The target is a HEAT repeat domain-containing protein from Streptomyces, or possibly one domain of it. The binder is a helical minibinder of 86 residues.

Target sequence: MLSWEKWDALVAAETEIARLRVDVNQLPMRAEVIERAVKCTAPWERSTALTFLQDFPEEVPRLLELLVDLCLSSRWAPSAREALWSARYDIDAQVLGDVVLRYLADGDVEDYRLLADTLTYIEAWPALGELIAQAGRSDDAEVREIGEELARSYRGLLP

Starting binder: MLSRSEERRERRRKREDRQDEELVRSIVAAIKDKGNDAAVAVFRSFVRIFGKAMLSTPSLQSKLYRALRAEGYPESAIQRMLALLR

Co-folded model of the target and the binder:
Amino acid sequence: MLSWEKWDALVAAETEIARLRVDVNQLPMRAEVIERAVKCTAPWERSTALTFLQDFPEEVPRLLELLVDLCLSSRWAPSAREALWSARYDIDAQVLGDVVLRYLADGDVEDYRLLADTLTYIEAWPALGELIAQAGRSDDAEVREIGEELARSYRGLLP
Amino acid sequence: MLSRSEERRERRRKREDRQDEELVRSIVAAIKDKGNDAAVAVFRSFVRIFGKAMLSTPSLQSKLYRALRAEGYPESAIQRMLALLR
Repeated sequence: MLSWEKWDALVAAETEIARLRVDVNQLPMRAEVIERAVKCTAPWERSTALTFLQDFPEEVPRLLELLVDLCLSSRWAPSAREALWSARYDIDAQVLGDVVLRYLADGDVEDYRLLADTLTYIEAWPALGELIAQAGRSDDAEVREIGEELARSYRGLLP
Repeated sequence: MLSRSEERRERRRKREDRQDEELVRSIVAAIKDKGNDAAVAVFRSFVRIFGKAMLSTPSLQSKLYRALRAEGYPESAIQRMLALLR
């Protein structure tokens, strides 16, 4: 049965990864470990943390500001959005709106696009409505135009 | 206001360039001395781990292309890897 040895090793390794993820989730200092890894600029550390949060999302609400900040990076936004999606029912809609509006207070058109994409992805319609309202008050014509486009596109979903 | 946003974006670009260098080194280390098919398969695993958005920047792709050429991979194998990012 030597022909099955590599397959059996692969199955065992995947099982061990699953066990280690559960062990990390049971750590007394889980929140600190995950927060440090999300803040880490080393791509392996951050990617591992964001993937972890997609399956074990308990700490996502306390990491909300860090995850929203990562959504302002086009390369990190997809993974950060998945983590936010996984905890969407545990994230307070007003808190999310407040965080988003703080980042957009002096945001440019790209910041509005990235956060609007995040809010639509996670179906955070009240926060998207706040983003649209703030876009309408911007001195930047491109930002105002994005707000108008979003209002048209999501008209039936906004509160 | 807009200048603060532009400064934040520039700092982010600099961090991302350093991340690109680290990723390219990791990818090359994982595939060096492997045959073309094995190298493509290992690269596919990197795409699954990090996602297309992480690996699709022009800066990373340029660095990756040059590093794979330096390792002796033929154009066809390199293009098979880059095609996974499109």

The site spans an exposed nonpolar patch at target P43 and W44, a stretch around R75 and W76, and the acidic D108, E110 and D111. The binder lays its first helix along this surface, with helices 2 and 3 at the nonpolar end. Structures and binding changes alike come from computed predictions, not measurements. Each mutant is compared with the parent sequence, the best binder up to that point.

## R9→A + F46→H

With R9→A + F46→H, predicted binding suffers, and the binder cannot be placed confidently. In the parent, R9 forms salt bridges with target D108 and D111, while F46 in helix 2 packs against target W44. Removing the charge or making the ring more polar could each be responsible.

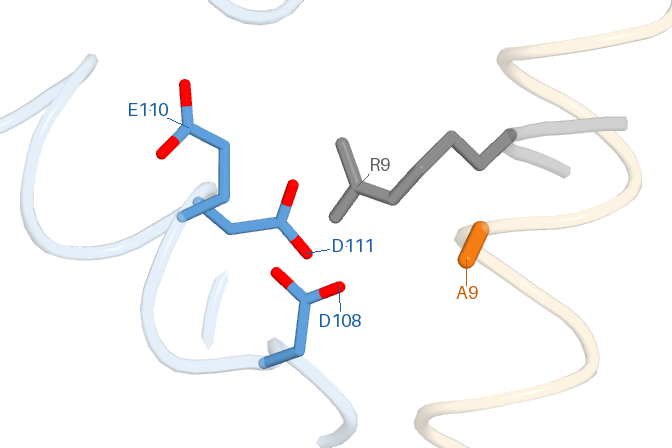
R9→A beside target D108, E110 and D111, with the old side chain gray, the new one orange and target residues blue. Throughout, dashed lines are the polar contacts of just the one model drawn; the text follows the consensus of the predictions, so the two can differ.

## L23→Y

When L23→Y is introduced, modelled binding declines and the binder's placement becomes uncertain. L23 in helix 1 rests on target P43, where a larger, more polar ring may not fit.

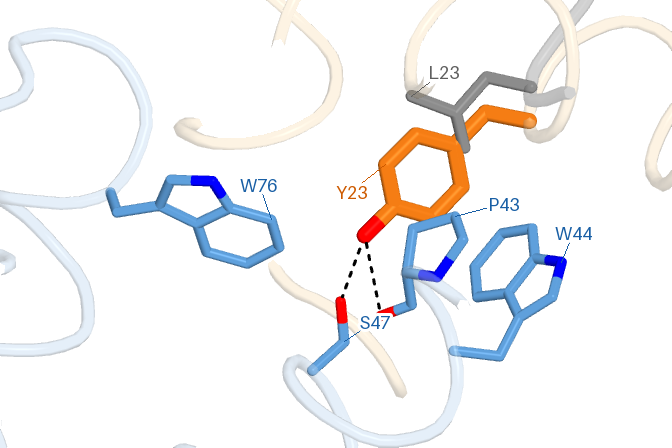
L23→Y with target P43, W44, S47 and W76.

## E22→K + S26→V

The E22→K + S26→V mutant loses on predicted affinity, again without a reliable binding mode. In the parent, E22 lies against target P43 and S26 hydrogen-bonds to target W44. The charge reversal and the lost hydroxyl cannot be judged separately.

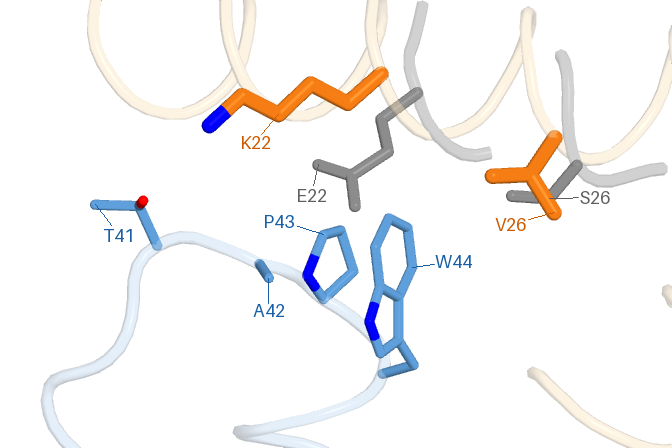
E22→K + S26→V with target T41, A42, P43 and W44.

## R15→E + I78→V

R15→E + I78→V is a large gain for predicted binding and becomes the parent sequence. In helix 1, R15 only grazes target T41, whereas E15 packs against it and forms a salt bridge with target R46. Position 78 in helix 5 has no lasting target contact with either side chain. The new charge pair is a plausible cause, though neither substitution is tested alone. Contacts also shift along helix 1: R4 and S5 gain backbone hydrogen bonds to target D106, while R12 loses its salt bridge to target D69.

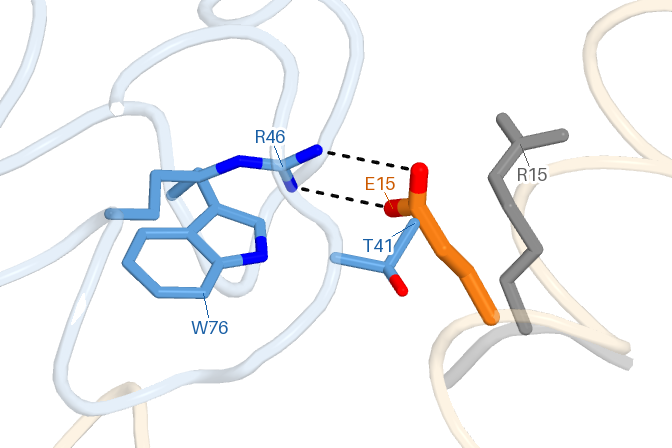
R15→E with target T41, R46 and W76.

## E15→V + Q19→E

With E15→V + Q19→E, computed binding suffers. V15 gives up the contacts with target T41 and R46. One turn along, E19 gains salt bridges to target R46 and R75 but loses Q19's hydrogen bond to the target T41 backbone. Glutamate lacks the amide donor of glutamine, and its new charge pairs seem not to cover the losses.

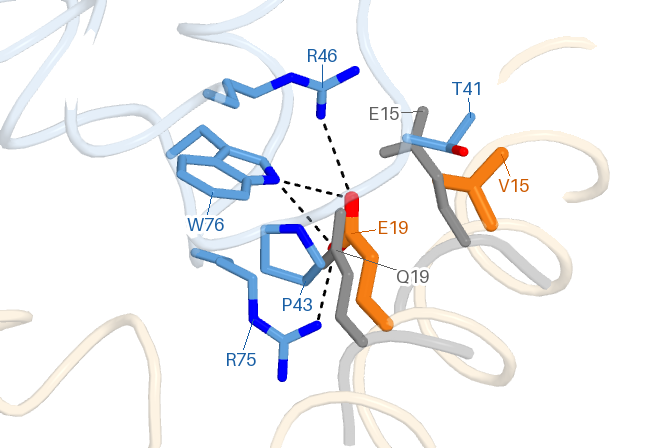
E15→V + Q19→E with target T41, P43, R46, R75 and W76.

## E16→D

When E16→D is introduced, predicted binding holds steady, and the parent stays. Binder E16 packs against target R75 and shares a backbone hydrogen bond with it, while the shorter D16 forms a salt bridge instead. Either acid appears to suit this arginine.

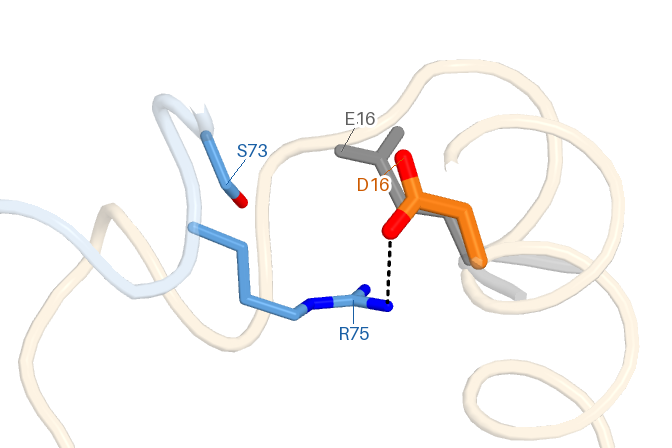
E16→D with target S73 and R75.

## E15→Y + Q19→E

The E15→Y + Q19→E mutant loses on modelled affinity. Y15 finds no stable contact to replace those with target T41 and R46. E19 again pairs with target R46 and R75 and lets go of the T41 backbone. Extra bulk at position 15 does not seem to rescue this arrangement.

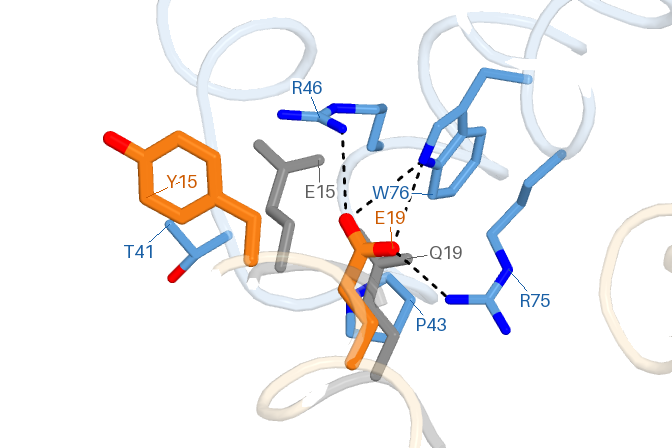
E15→Y + Q19→E with target T41, P43, R46, R75 and W76.

## E16→K + L23→H

E16→K + L23→H is a large loss for predicted binding and leaves no dependable model of the complex. It puts a positive charge where E16 meets target R75, and a polar ring where L23 covers target P43. Both are plausible mismatches.

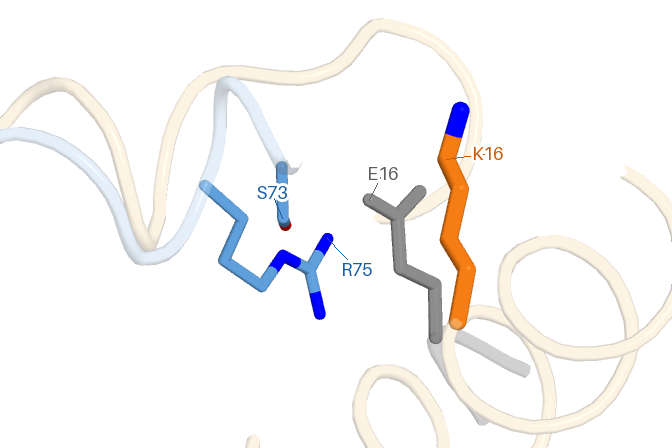
E16→K with target S73 and R75.

## R8→Y + Q19→E

With R8→Y + Q19→E, expected binding suffers. Binder R8 contacts target Y103 and D106, whereas Y8 lies against target D69 and L72. E19 makes the same trade as before, and binder R12 ends up near the like charge of target R46. Q19→E now features in three mutants predicted to bind less well, which casts suspicion on it without isolating it.

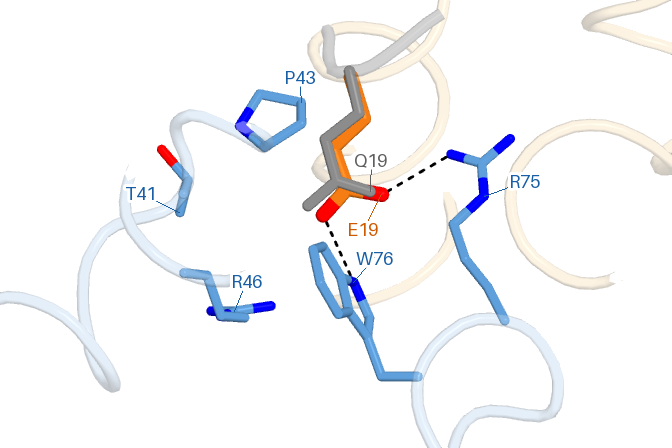
Q19→E with target T41, P43, R46, R75 and W76.

## R8→F

When R8→F is introduced, computed binding declines. F8 packs on target L72 in place of arginine's contacts with Y103 and D106, and binder R4 loses its backbone hydrogen bond to D106. A rigid ring here may disturb how the start of helix 1 sits.

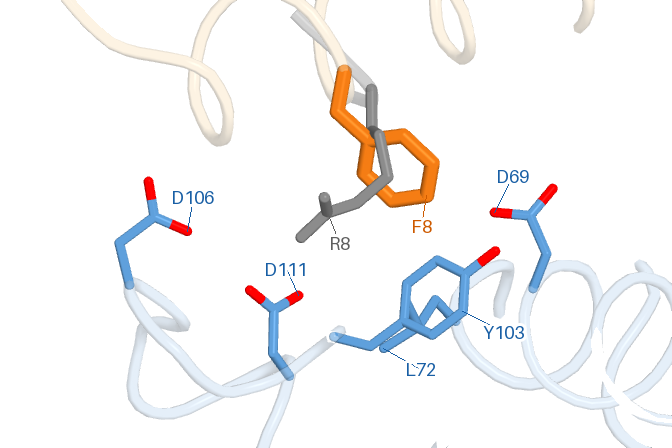
R8→F with target D69, L72, Y103, D106 and D111.

## E15→Q + S26→L

The E15→Q + S26→L mutant loses on predicted affinity. Q15 still touches target T41 but offers target R46 only a hydrogen bond in place of a salt bridge. L26 reaches target W44, which S26 hardly meets in this parent, while binder I49 and F50 lose contact with W44 and P43 respectively. Either the missing charge or crowding at the patch could account for the result.

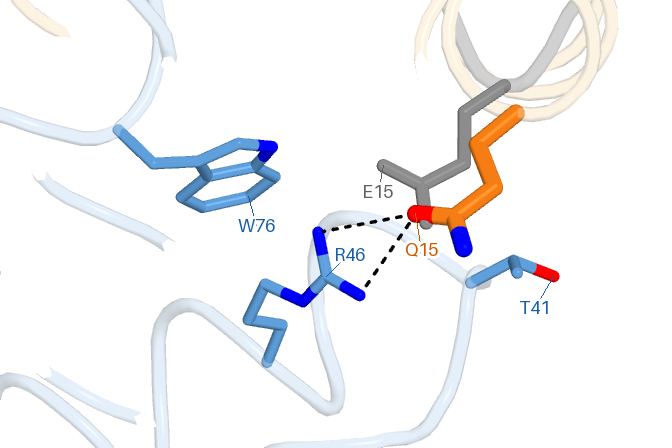
E15→Q with target T41, R46 and W76.

## Q19→F + T57→S

Q19→F + T57→S is a loss for modelled binding. F19 packs widely against target C40, T41, P43, R46 and W76, but cannot make glutamine's hydrogen bonds to T41, R75 and W76. Binder loop position 57 only brushes target R75 either way, so the lost hydrogen bonds are the likelier cause.

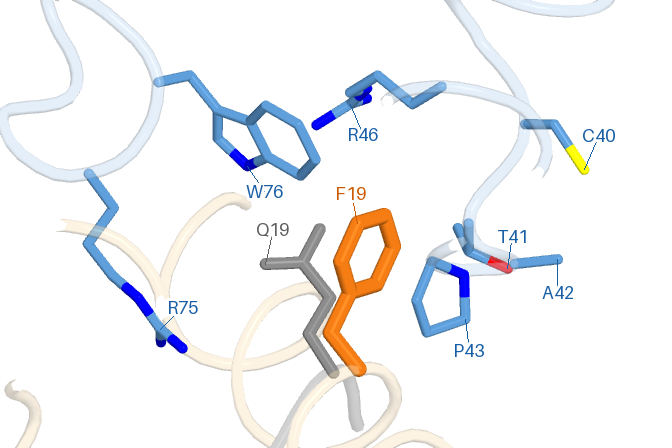
Q19→F with target C40, T41, A42, P43, R46, R75 and W76.

## R9→K

With R9→K, predicted binding improves, and the substitution is carried forward. R9 pairs with target D108 and D111, and K9 keeps both and adds E110. Lysine's compact charged tip may sit better among the three acids. Binder R12 also regains its salt bridge to target D69.

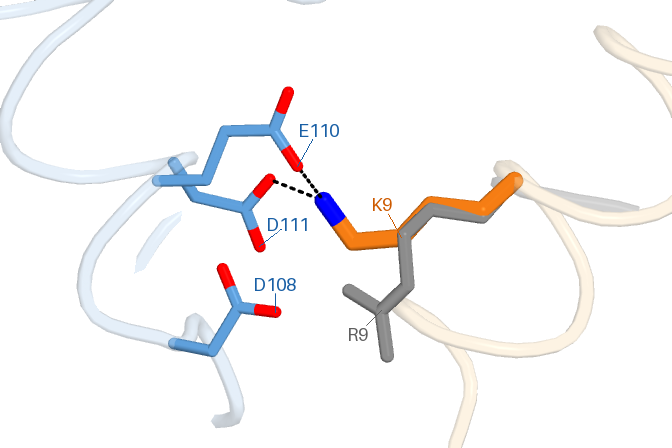
R9→K with target D108, E110 and D111.

## K9→E + E22→Q

When K9→E + E22→Q is introduced, computed binding declines sharply. E9 loses all of lysine's salt bridges, while Q22 keeps its contact with target P43 and loses only A42. Repulsion from the target's acidic cluster probably dominates, although the two changes are not separated.

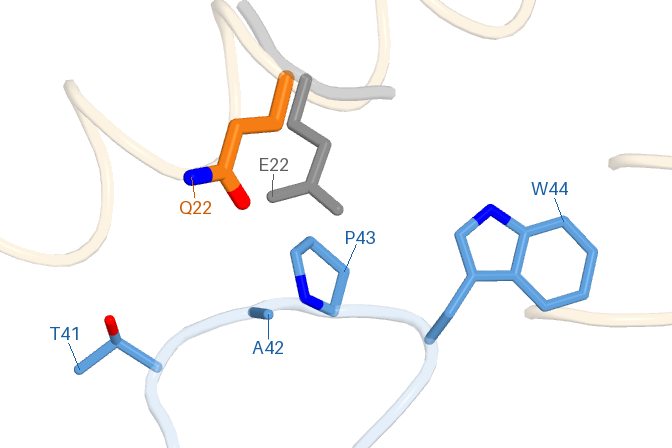
E22→Q with target T41, A42, P43 and W44.

## R8→G + R86→D

The R8→G + R86→D mutant wins on predicted affinity and becomes the parent sequence. G8 gives up arginine's packing and hydrogen bond with target Y103, and the binder's C-terminal residue 86 has no lasting contact before or after. The contacts do not explain the gain, but R8 appears dispensable in this combination.

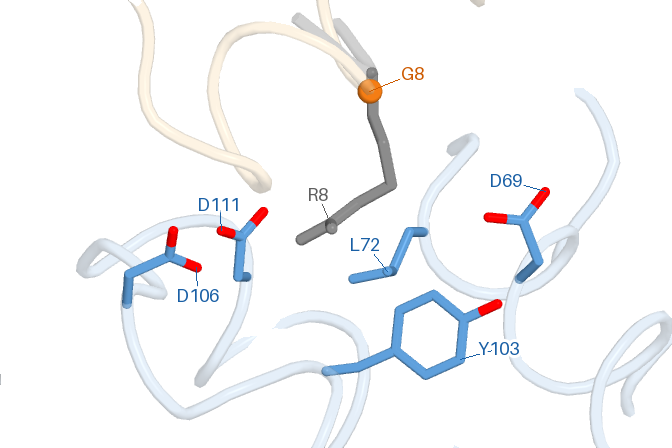
R8→G with target D69, L72, Y103, D106 and D111.

## R4→Y + S26→M

R4→Y + S26→M is a loss for expected binding. Y4 keeps the backbone hydrogen bond to target D106 and adds packing on Y103, and M26 reaches target W44. However, binder F50 loses target P43, as it does with leucine at 26, and E16 no longer packs on target R75. The added bulk may displace existing contacts.

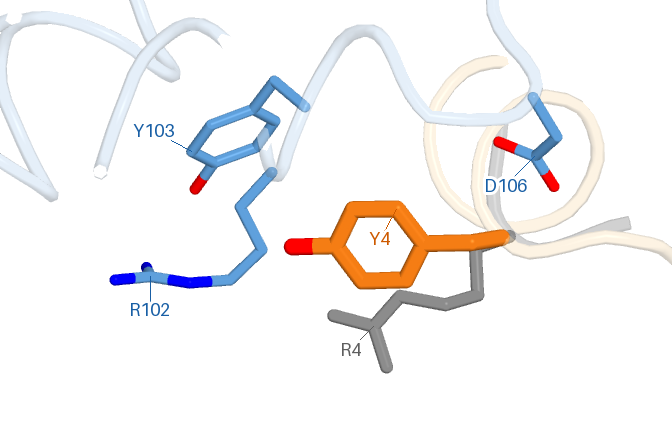
R4→Y with target R102, Y103 and D106.

## N36→D

With N36→D, predicted binding is essentially unaffected, and the parent stays. Neither side chain at this helix 2 position makes a lasting target contact, which fits the neutral result.

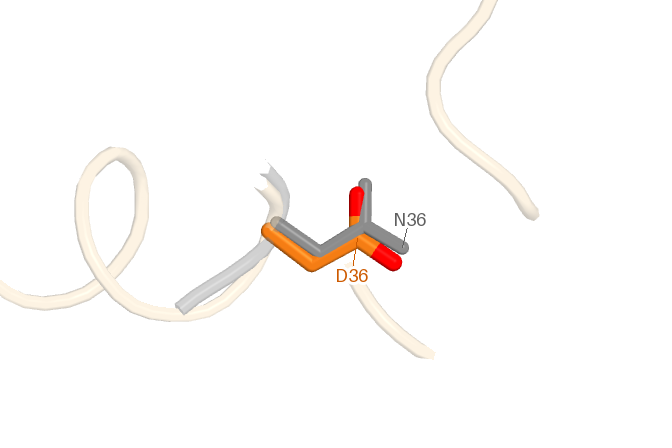
N36→D, with no target residue close enough to be drawn.

## What the target wants

The best design carries R8→G + R9→K + R15→E + I78→V + R86→D. It is predicted to bind far better than the starting binder, with a confidently modelled interface.

Final binder: MLSRSEEGKERRRKEEDRQDEELVRSIVAAIKDKGNDAAVAVFRSFVRIFGKAMLSTPSLQSKLYRALRAEGYPESAVQRMLALLD

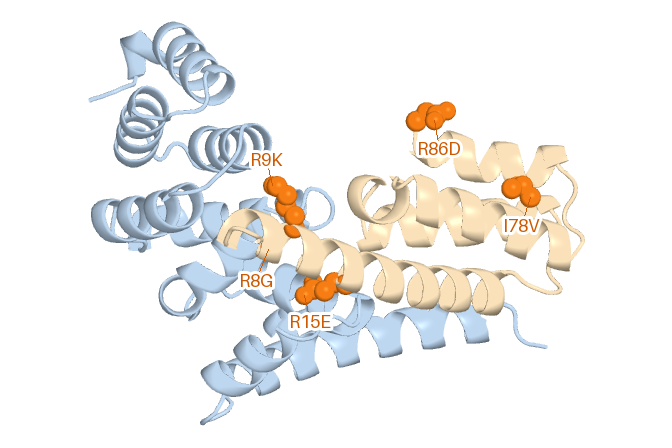
The final complex, with the target pale blue, the binder pale orange and side chains that differ from the start as orange spheres.

The predictions favor a first helix whose charges complement the target's. Binder position 9 calls for a positive side chain, preferably lysine, against target D108, E110 and D111, while R11 and R12 pair with target D69. Glutamate at 15 faces target R46, and acids at 16 and 20 meet target R75. Glutamine is favored at 19, where it hydrogen-bonds to target T41, R75 and W76.

Nonpolar side chains carry the other end. Binder L23, F46, I49 and F50 cover target P43 and W44, while A53 and M54 lie against target P78, R75 and W76.

The predictions argue against aromatic rings at 8 and 23. From paired substitutions, and so less firmly, they also discourage removing or reversing the charge at 9 or 15, lysine at 16 or 22, replacing Q19, and larger nonpolar side chains at 26.